Interviewer: The target is bacterioferritin, an iron-storage protein from Pseudomonadota, and the site is a mostly helical surface.

Target sequence: MKGDVKIINYLNKLLGNELVAINQYFLHARMFKNWGLMRLNDVEYHESIDEMKHADKYIERILFFRRNPQLTGFRQTGDW

Starting nanobody: EVQLVESGGGLVQPGGSLRLSCAASGSTSSTVFSAWYRQAPGKGRELVAGIESNGKAHYADSVKGRFTISRDNAKNTLYLQMNSLRPEDTAVYYCAFYQDPPGTPRFLTYWGQGTLVTVSS

Backbone model:
């Protein structure tokens, strides 16, 4: 099952980058909201939501490979 | 198209003062908000201060009372006056202009290259 670990590790790295982006956009949005800058808040908030949708797709892919580990292993001949 | 160039960074002792400048070139007529951000080593970019086109200024709590943001529309220049500087103010400072031109669903955001401020004994 070592092949599925490599693919899952890569997807987790991509997910980590998306989670950082979600947090930054959301924090800046709420600073703008606190300052009464509602349009800036709305734009930054929706950027955070868009990054969350990307993260959701990575999570679905990770869970798919965890349920179907044989699909990640076919490329690991000779290096298990 | 807007280009932003920061200047005025340097080494200063705690308690000292610096004035940062951000000179804008190009069309700035659709700018609705201008801001200073900073990034210390190993940390995320922090929103420090911002100013609306009507002149209303906003500050993060960490700099309120010590920093003053201002804008000279005739010179297309954004300023940050930094007084009572502390070692924790050490960072690369970036200016940003947010433009809202007609017919666009999003802001156009422009960034400068950054200017280093070091506060150290």
């Amino acid at each position: 099952m070592k092949g599925d670990v490599k693919i899952i590790n890569y997807l987790n790295k991509l997910l980590g980058n998306e989670l950082v982006a979600i947090n930054q956009y959301f924090l800046h949005a709420r600073m703008f909201k606190n300052w009464g800058l509602m349009r800036l808040n709305d734009v930054e908030y929706h950027e955070s939501i868009d990054e969350m949708k990307h993260a959701d797709k990575y999570i679905e892919r990770i869970l798919f490979f965890r349920r179907n580990p044989q699909l990640t292993g076919f490329r690991q001949t000779g290096d298990w | 198209e807007v280009q932003l160039v920061e200047s005025g960074g340097g080494l200063v002792q705690p308690g000292g003062s610096l004035r940062l400048s951000c000179a804008a070139s190009g069309s700035t007529s659709s700018t609705v908000f201008s801001a200073w951000y900073r990034q210390a080593p190993g940390k995320g970019r922090e929103l420090v201060a911002g100013i609306e086109s009507n002149g209303k200024a906003h500050y993060a709590d960490s700099v309120k009372g010590r920093f003053t943001i201002s804008r000279d529309n005739a010179k297309n220049t954004l300023y940050l006056q930094m007084n009572s500087l502390r070692p924790e103010d050490t960072a690369v400072y970036y200016c940003a202009f947010y433009q809202d031109p007609p017919g666009t669903p999003r802001f156009l955001t422009y960034w400068g290259q950054g200017t280093l401020v070091t506060v150290s004994s």

How do they meet?

Designer: All structures and outcomes here are computed, not measured. With each chain numbered sequentially, the nanobody's CDR1, CDR2 and framework cover a hydrophobic patch around target F32, W35, L37 and L40, while CDR3 reaches target R39 and V43. Each trial makes replacements in the parent, the best binder so far.

Interviewer: Is binding stronger or weaker with E52L+H58S+Y59H+R106Y?

Designer: Much weaker, by prediction, with no reliable pose. In the parent's CDR2, E52 rests against target L37 and H58 against target W35, which Y59 grazes. CDR3's R106 forms salt bridges with target E47 and D50 that tyrosine cannot make, but no replacement can be blamed alone.

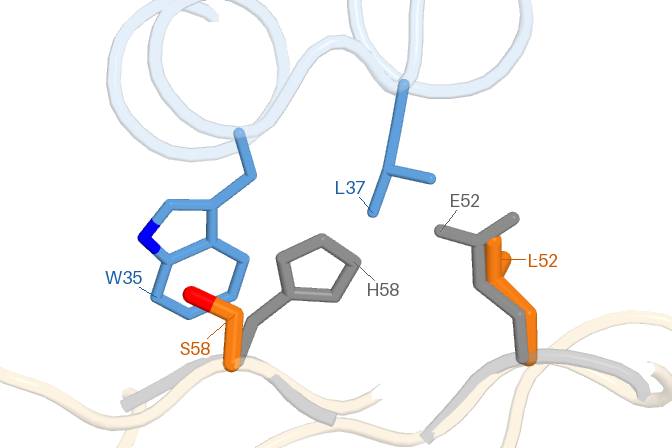
H58S+E52L overlaid on the parent's pose by target W35 and L37, with old side chains gray, new ones orange and target residues blue. In every panel, a dashed line is a polar contact in that particular model; the text follows the consensus of the predictions, so the two can differ.

Interviewer: What does F33Y+E52M+Y98F+R106S do to binding?

Designer: It severely impairs predicted binding, and the pose becomes uncertain. F33 in CDR1 contacts all four patch residues, and Y98 in CDR3 meets target L40. Burying a hydroxyl at 33 may be costly, though the other replacements could matter too.

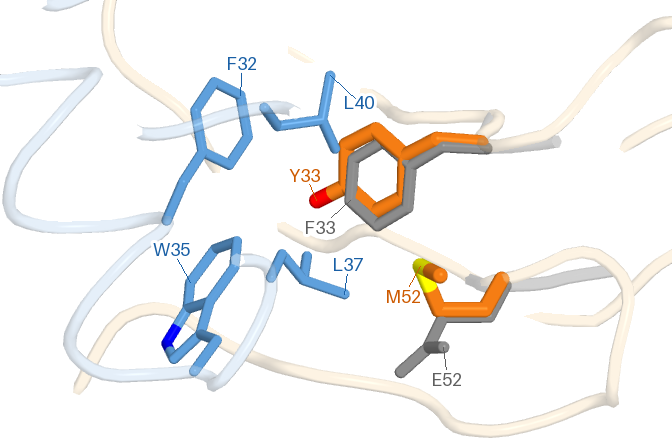
F33Y+E52M overlaid on the parent's pose, with target F32, W35, L37 and L40.

Interviewer: What follows for target engagement from F33Y+E52L+Y98E+P105L?

Designer: Far weaker engagement is expected, without a trustworthy pose. CDR3's P105 only grazes target R39, so likelier causes include the hydroxyl at 33 and a charge beside target L40.

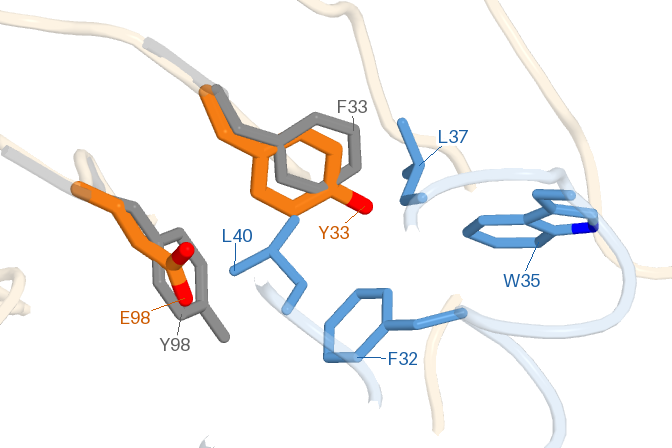
F33Y+Y98E overlaid on the parent's pose, with target F32, W35, L37 and L40.

Interviewer: Stronger or weaker with F33V+P105L+R106I+F107A?

Designer: Weaker in the prediction, with no dependable placement. In the parent, CDR3's F107 lies against target R39, L40 and V43. Shrinking both phenylalanines plausibly sacrifices packing, and isoleucine cannot keep R106's salt bridges.

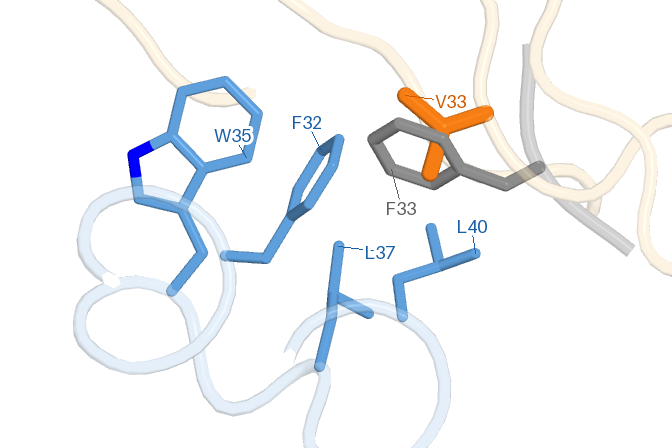
F33V beside target F32, W35, L37 and L40.

Interviewer: What does Y98S do alone?

Designer: It greatly impairs modelled binding, leaving no clear pose. This parent seems to rely on the ring's contact with target L40, or to tolerate polar serine poorly there.

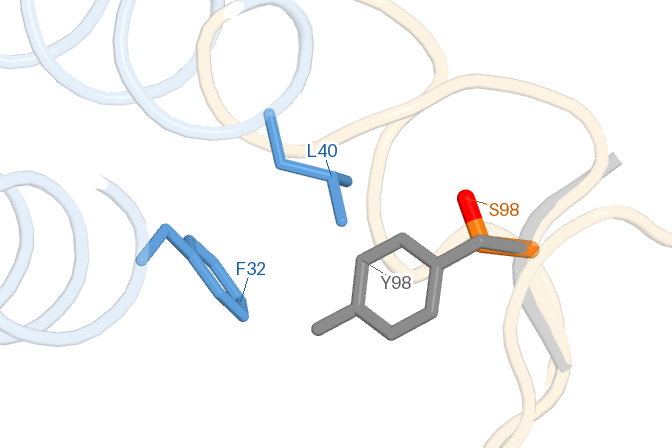
Y98S overlaid on the parent's pose, with target F32 and L40.

Interviewer: What do you expect from F33S?

Designer: Much weaker predicted engagement, with the pose unresolved. Small, polar serine presumably cannot cover the hydrophobic patch as phenylalanine does.

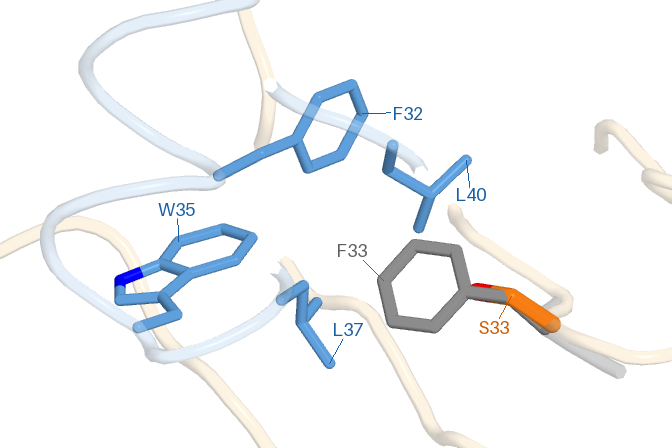
F33S overlaid on the parent's pose, with target F32, W35, L37 and L40.

Interviewer: Is H58Y+Y59F+Y98E+F107S stronger or weaker?

Designer: Weaker, as computed, and without a reliable pose. Two CDR3 rings that contact target L40 become polar side chains, which may cost packing, but the CDR2 replacements beside target W35 could contribute.

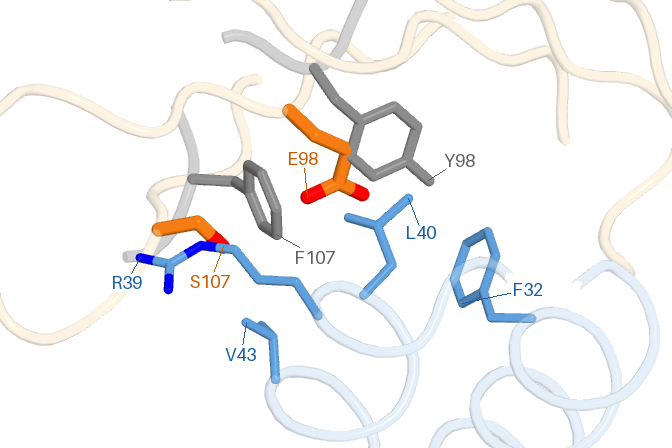
F107S+Y98E beside target F32, R39, L40 and V43.

Interviewer: How does F33R affect binding?

Designer: It sharply impairs predicted binding, and no convincing pose emerges. Arginine is large, but its charge probably suits the hydrophobic patch poorly.

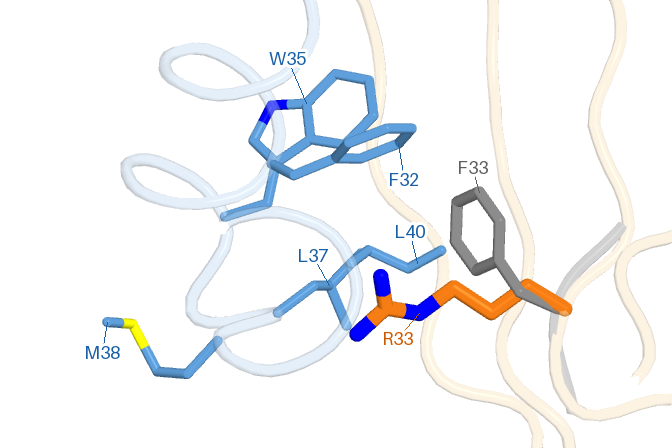
F33R overlaid on the parent's pose, with target F32, W35, L37, M38 and L40.

Interviewer: What is the consequence of F33W?

Designer: Stronger engagement is predicted, and this becomes the parent. Tryptophan meets the same four patch residues, and its broader ring probably covers them more fully. The backbone hydrogen bond involving framework R45 also moves from target H28 to Q24.

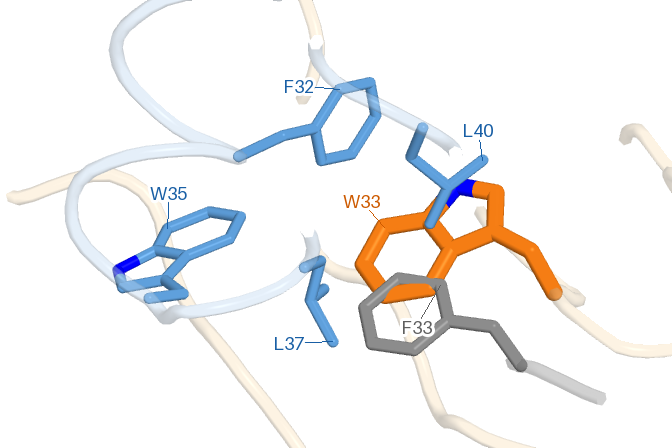
F33W beside target F32, W35, L37 and L40.

Interviewer: Stronger or weaker with P101V+R106G?

Designer: Stronger, by prediction, so both CDR3 replacements carry forward. In this parent R106 only brushes target R39 and E47, whereas G106 makes a backbone hydrogen bond to that arginine. Position 101 has no steady contact before or after. Either replacement might let the loop settle differently.

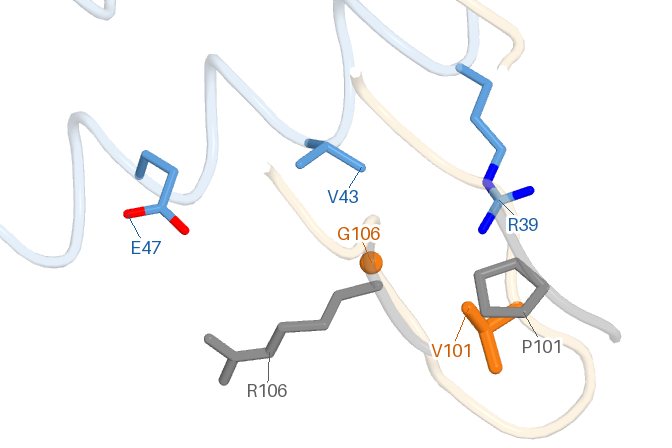
R106G+P101V with target R39, V43 and E47.

Interviewer: What does F107I do?

Designer: It leaves predicted binding about unchanged, so the parent stays. Isoleucine keeps target V43 but loses R39 and L40, while binder Y98 gains a hydrogen bond to target E44, perhaps compensating.

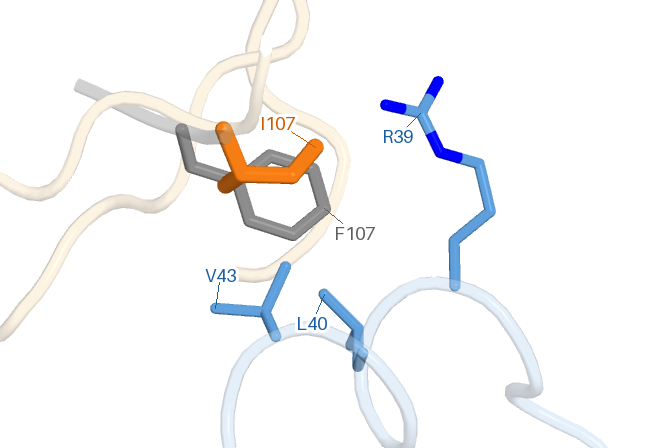
F107I beside target R39, L40 and V43.

Interviewer: What is your forecast for W33Y+E52F?

Designer: Far weaker modelled engagement, with no dependable pose. Tyrosine offers the patch less hydrophobic surface, and phenylalanine might crowd target L37; their effects cannot be separated.

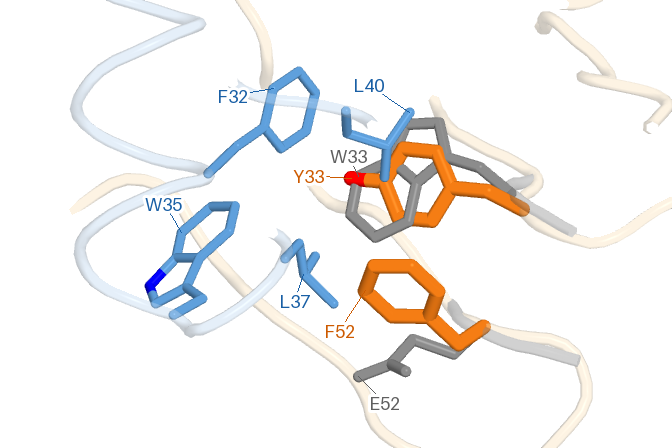
W33Y+E52F overlaid on the parent's pose, with target F32, W35, L37 and L40.

Interviewer: Is F107I+L108I stronger or weaker?

Designer: Neither; it is predicted about equal and is not kept. I107 contacts target R39 and V43 but loses L40, and binder Y98 again bonds to target E44. Neighbouring position 108 makes no lasting contact either way.

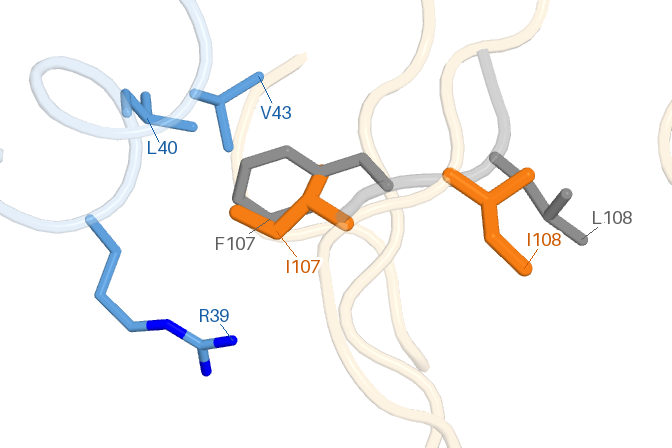
F107I+L108I with target R39, L40 and V43.

Interviewer: What does S30G+N54D+P105D+F107I do to binding?

Designer: It enhances predicted binding and becomes the parent. Where proline grazed target R39, D105 makes a backbone hydrogen bond, and its negative charge may suit that arginine. I107 contacts target R39 and V43, and binder Y98 bonds to target E44. Positions 30 in CDR1 and 54 in CDR2 have no steady contacts. D105 is a plausible contributor, but its effect is not isolated.

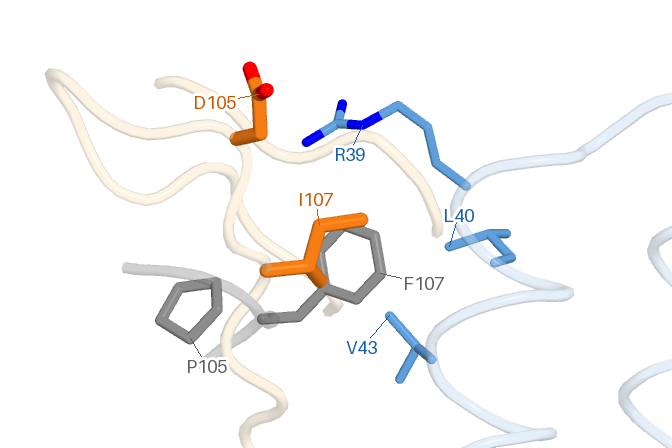
F107I+P105D beside target R39, L40 and V43.

Interviewer: What follows from W33Y+Y98E?

Designer: Much weaker engagement is expected, with the pose uncertain. The patch loses its tryptophan partner, and glutamate may repel target E44, to which Y98 was hydrogen-bonded.

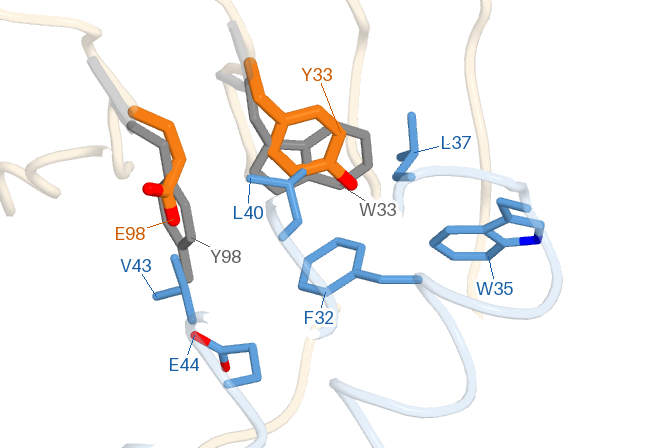
W33Y+Y98E overlaid on the parent's pose, with target residues including W35, L40 and E44.

Interviewer: Stronger or weaker with W33A+Y59I+Y98W+I107E?

Designer: Far weaker, as modelled, and the pose shifts. A33 retains only target L40, and backbone hydrogen bonds from binder L47 to target H28 and binder D105 to target R39 disappear. New contacts, including W98 with target V43 and E107's salt bridge to target R39, apparently cannot compensate.

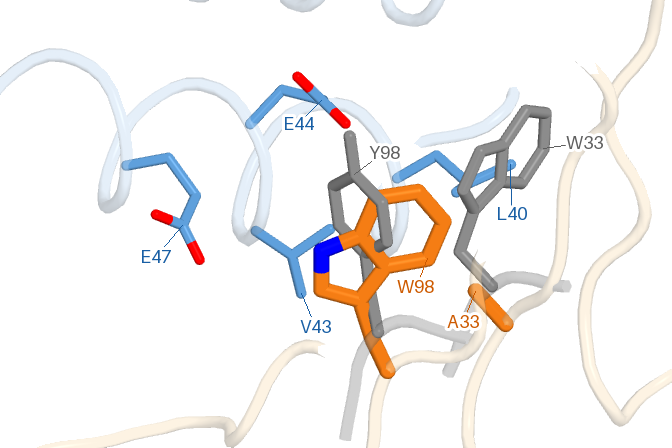
Y98W+W33A, with the parent overlaid on the new pose, by target L40, V43, E44 and E47.

Interviewer: How does G106D affect binding?

Designer: It leaves computed binding about the same and is not kept. In this parent glycine only skims target R39, as does aspartate, so the added charge seems to find no firm partner.

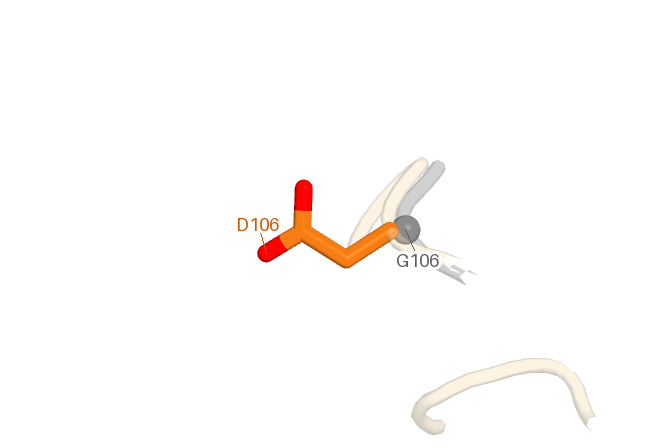
G106D, with no target residue near enough to draw.

Interviewer: What do you expect from Y59K+Y98W+D105N+I107V?

Designer: Weaker predicted engagement. W98 touches target F32, L40, V43 and E44 but loses the hydrogen bond, and the shorter V107 loses target R39. N105 keeps its backbone bond without the charge, while K59 still grazes target W35. Wider contact at 98 does not guarantee a better design.

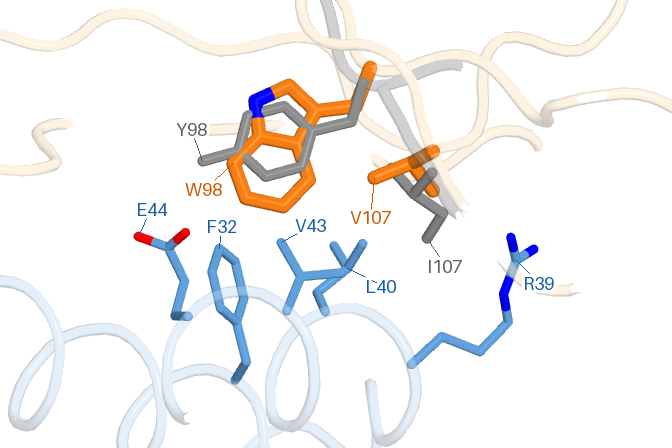
Y98W+I107V beside target F32, R39, L40, V43 and E44.

Interviewer: Is Y98A stronger or weaker?

Designer: Neither; predicted binding is about equal, and the parent stays. Alanine loses the bond to target E44 and most contact with target L40, which binder I107 now reaches. That may explain the contrast with Y98S, although both the parent and the replacement differ.

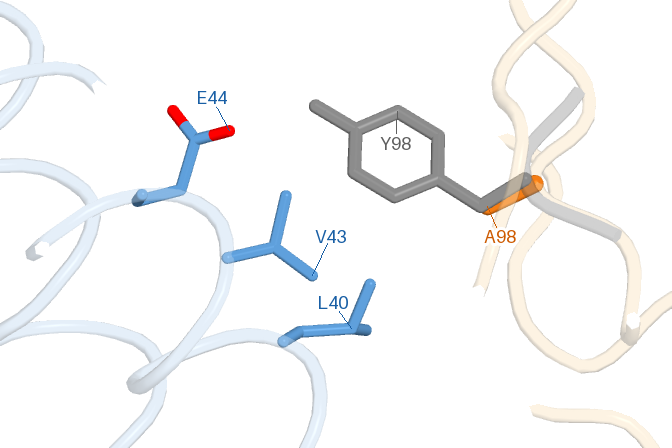
Y98A beside target L40, V43 and E44.

Interviewer: Which design is best overall?

Designer: The one carrying S30G+F33W+N54D+P101V+P105D+R106G+F107I. It is predicted to bind far better than the start, with moderate confidence in its interface.

Final sequence: EVQLVESGGGLVQPGGSLRLSCAASGSTSGTVWSAWYRQAPGKGRELVAGIESDGKAHYADSVKGRFTISRDNAKNTLYLQMNSLRPEDTAVYYCAFYQDVPGTDGILTYWGQGTLVTVSS

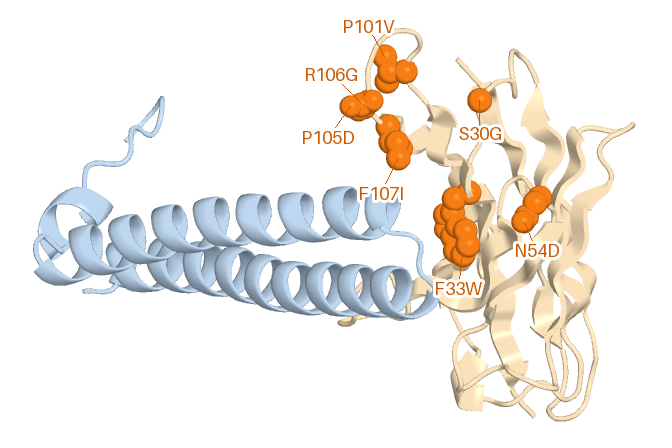
The final complex, target pale blue and binder pale orange, with side chains that differ from the start as orange spheres.

Interviewer: What does this target want from a binder?

Designer: The predictions favor a large hydrophobic aromatic at binder position 33, preferably tryptophan, against target F32, W35, L37 and L40. Around it, binder Y37 and L47 meet target H28, binder E52 meets target L37, and binder H58 meets target W35.

They also favor a CDR3 that engages target R39, here through D100's salt bridge and D105's backbone hydrogen bond, with isoleucine or phenylalanine at 107 against target V43. Tyrosine at 98 suits target L40 and E44, though the final design tolerates alanine.

They argue against small or charged residues at 33. Tyrosine at 33, hydrophobic residues at 52, and glutamate or tryptophan at 98 also look risky, although those appear only alongside other replacements.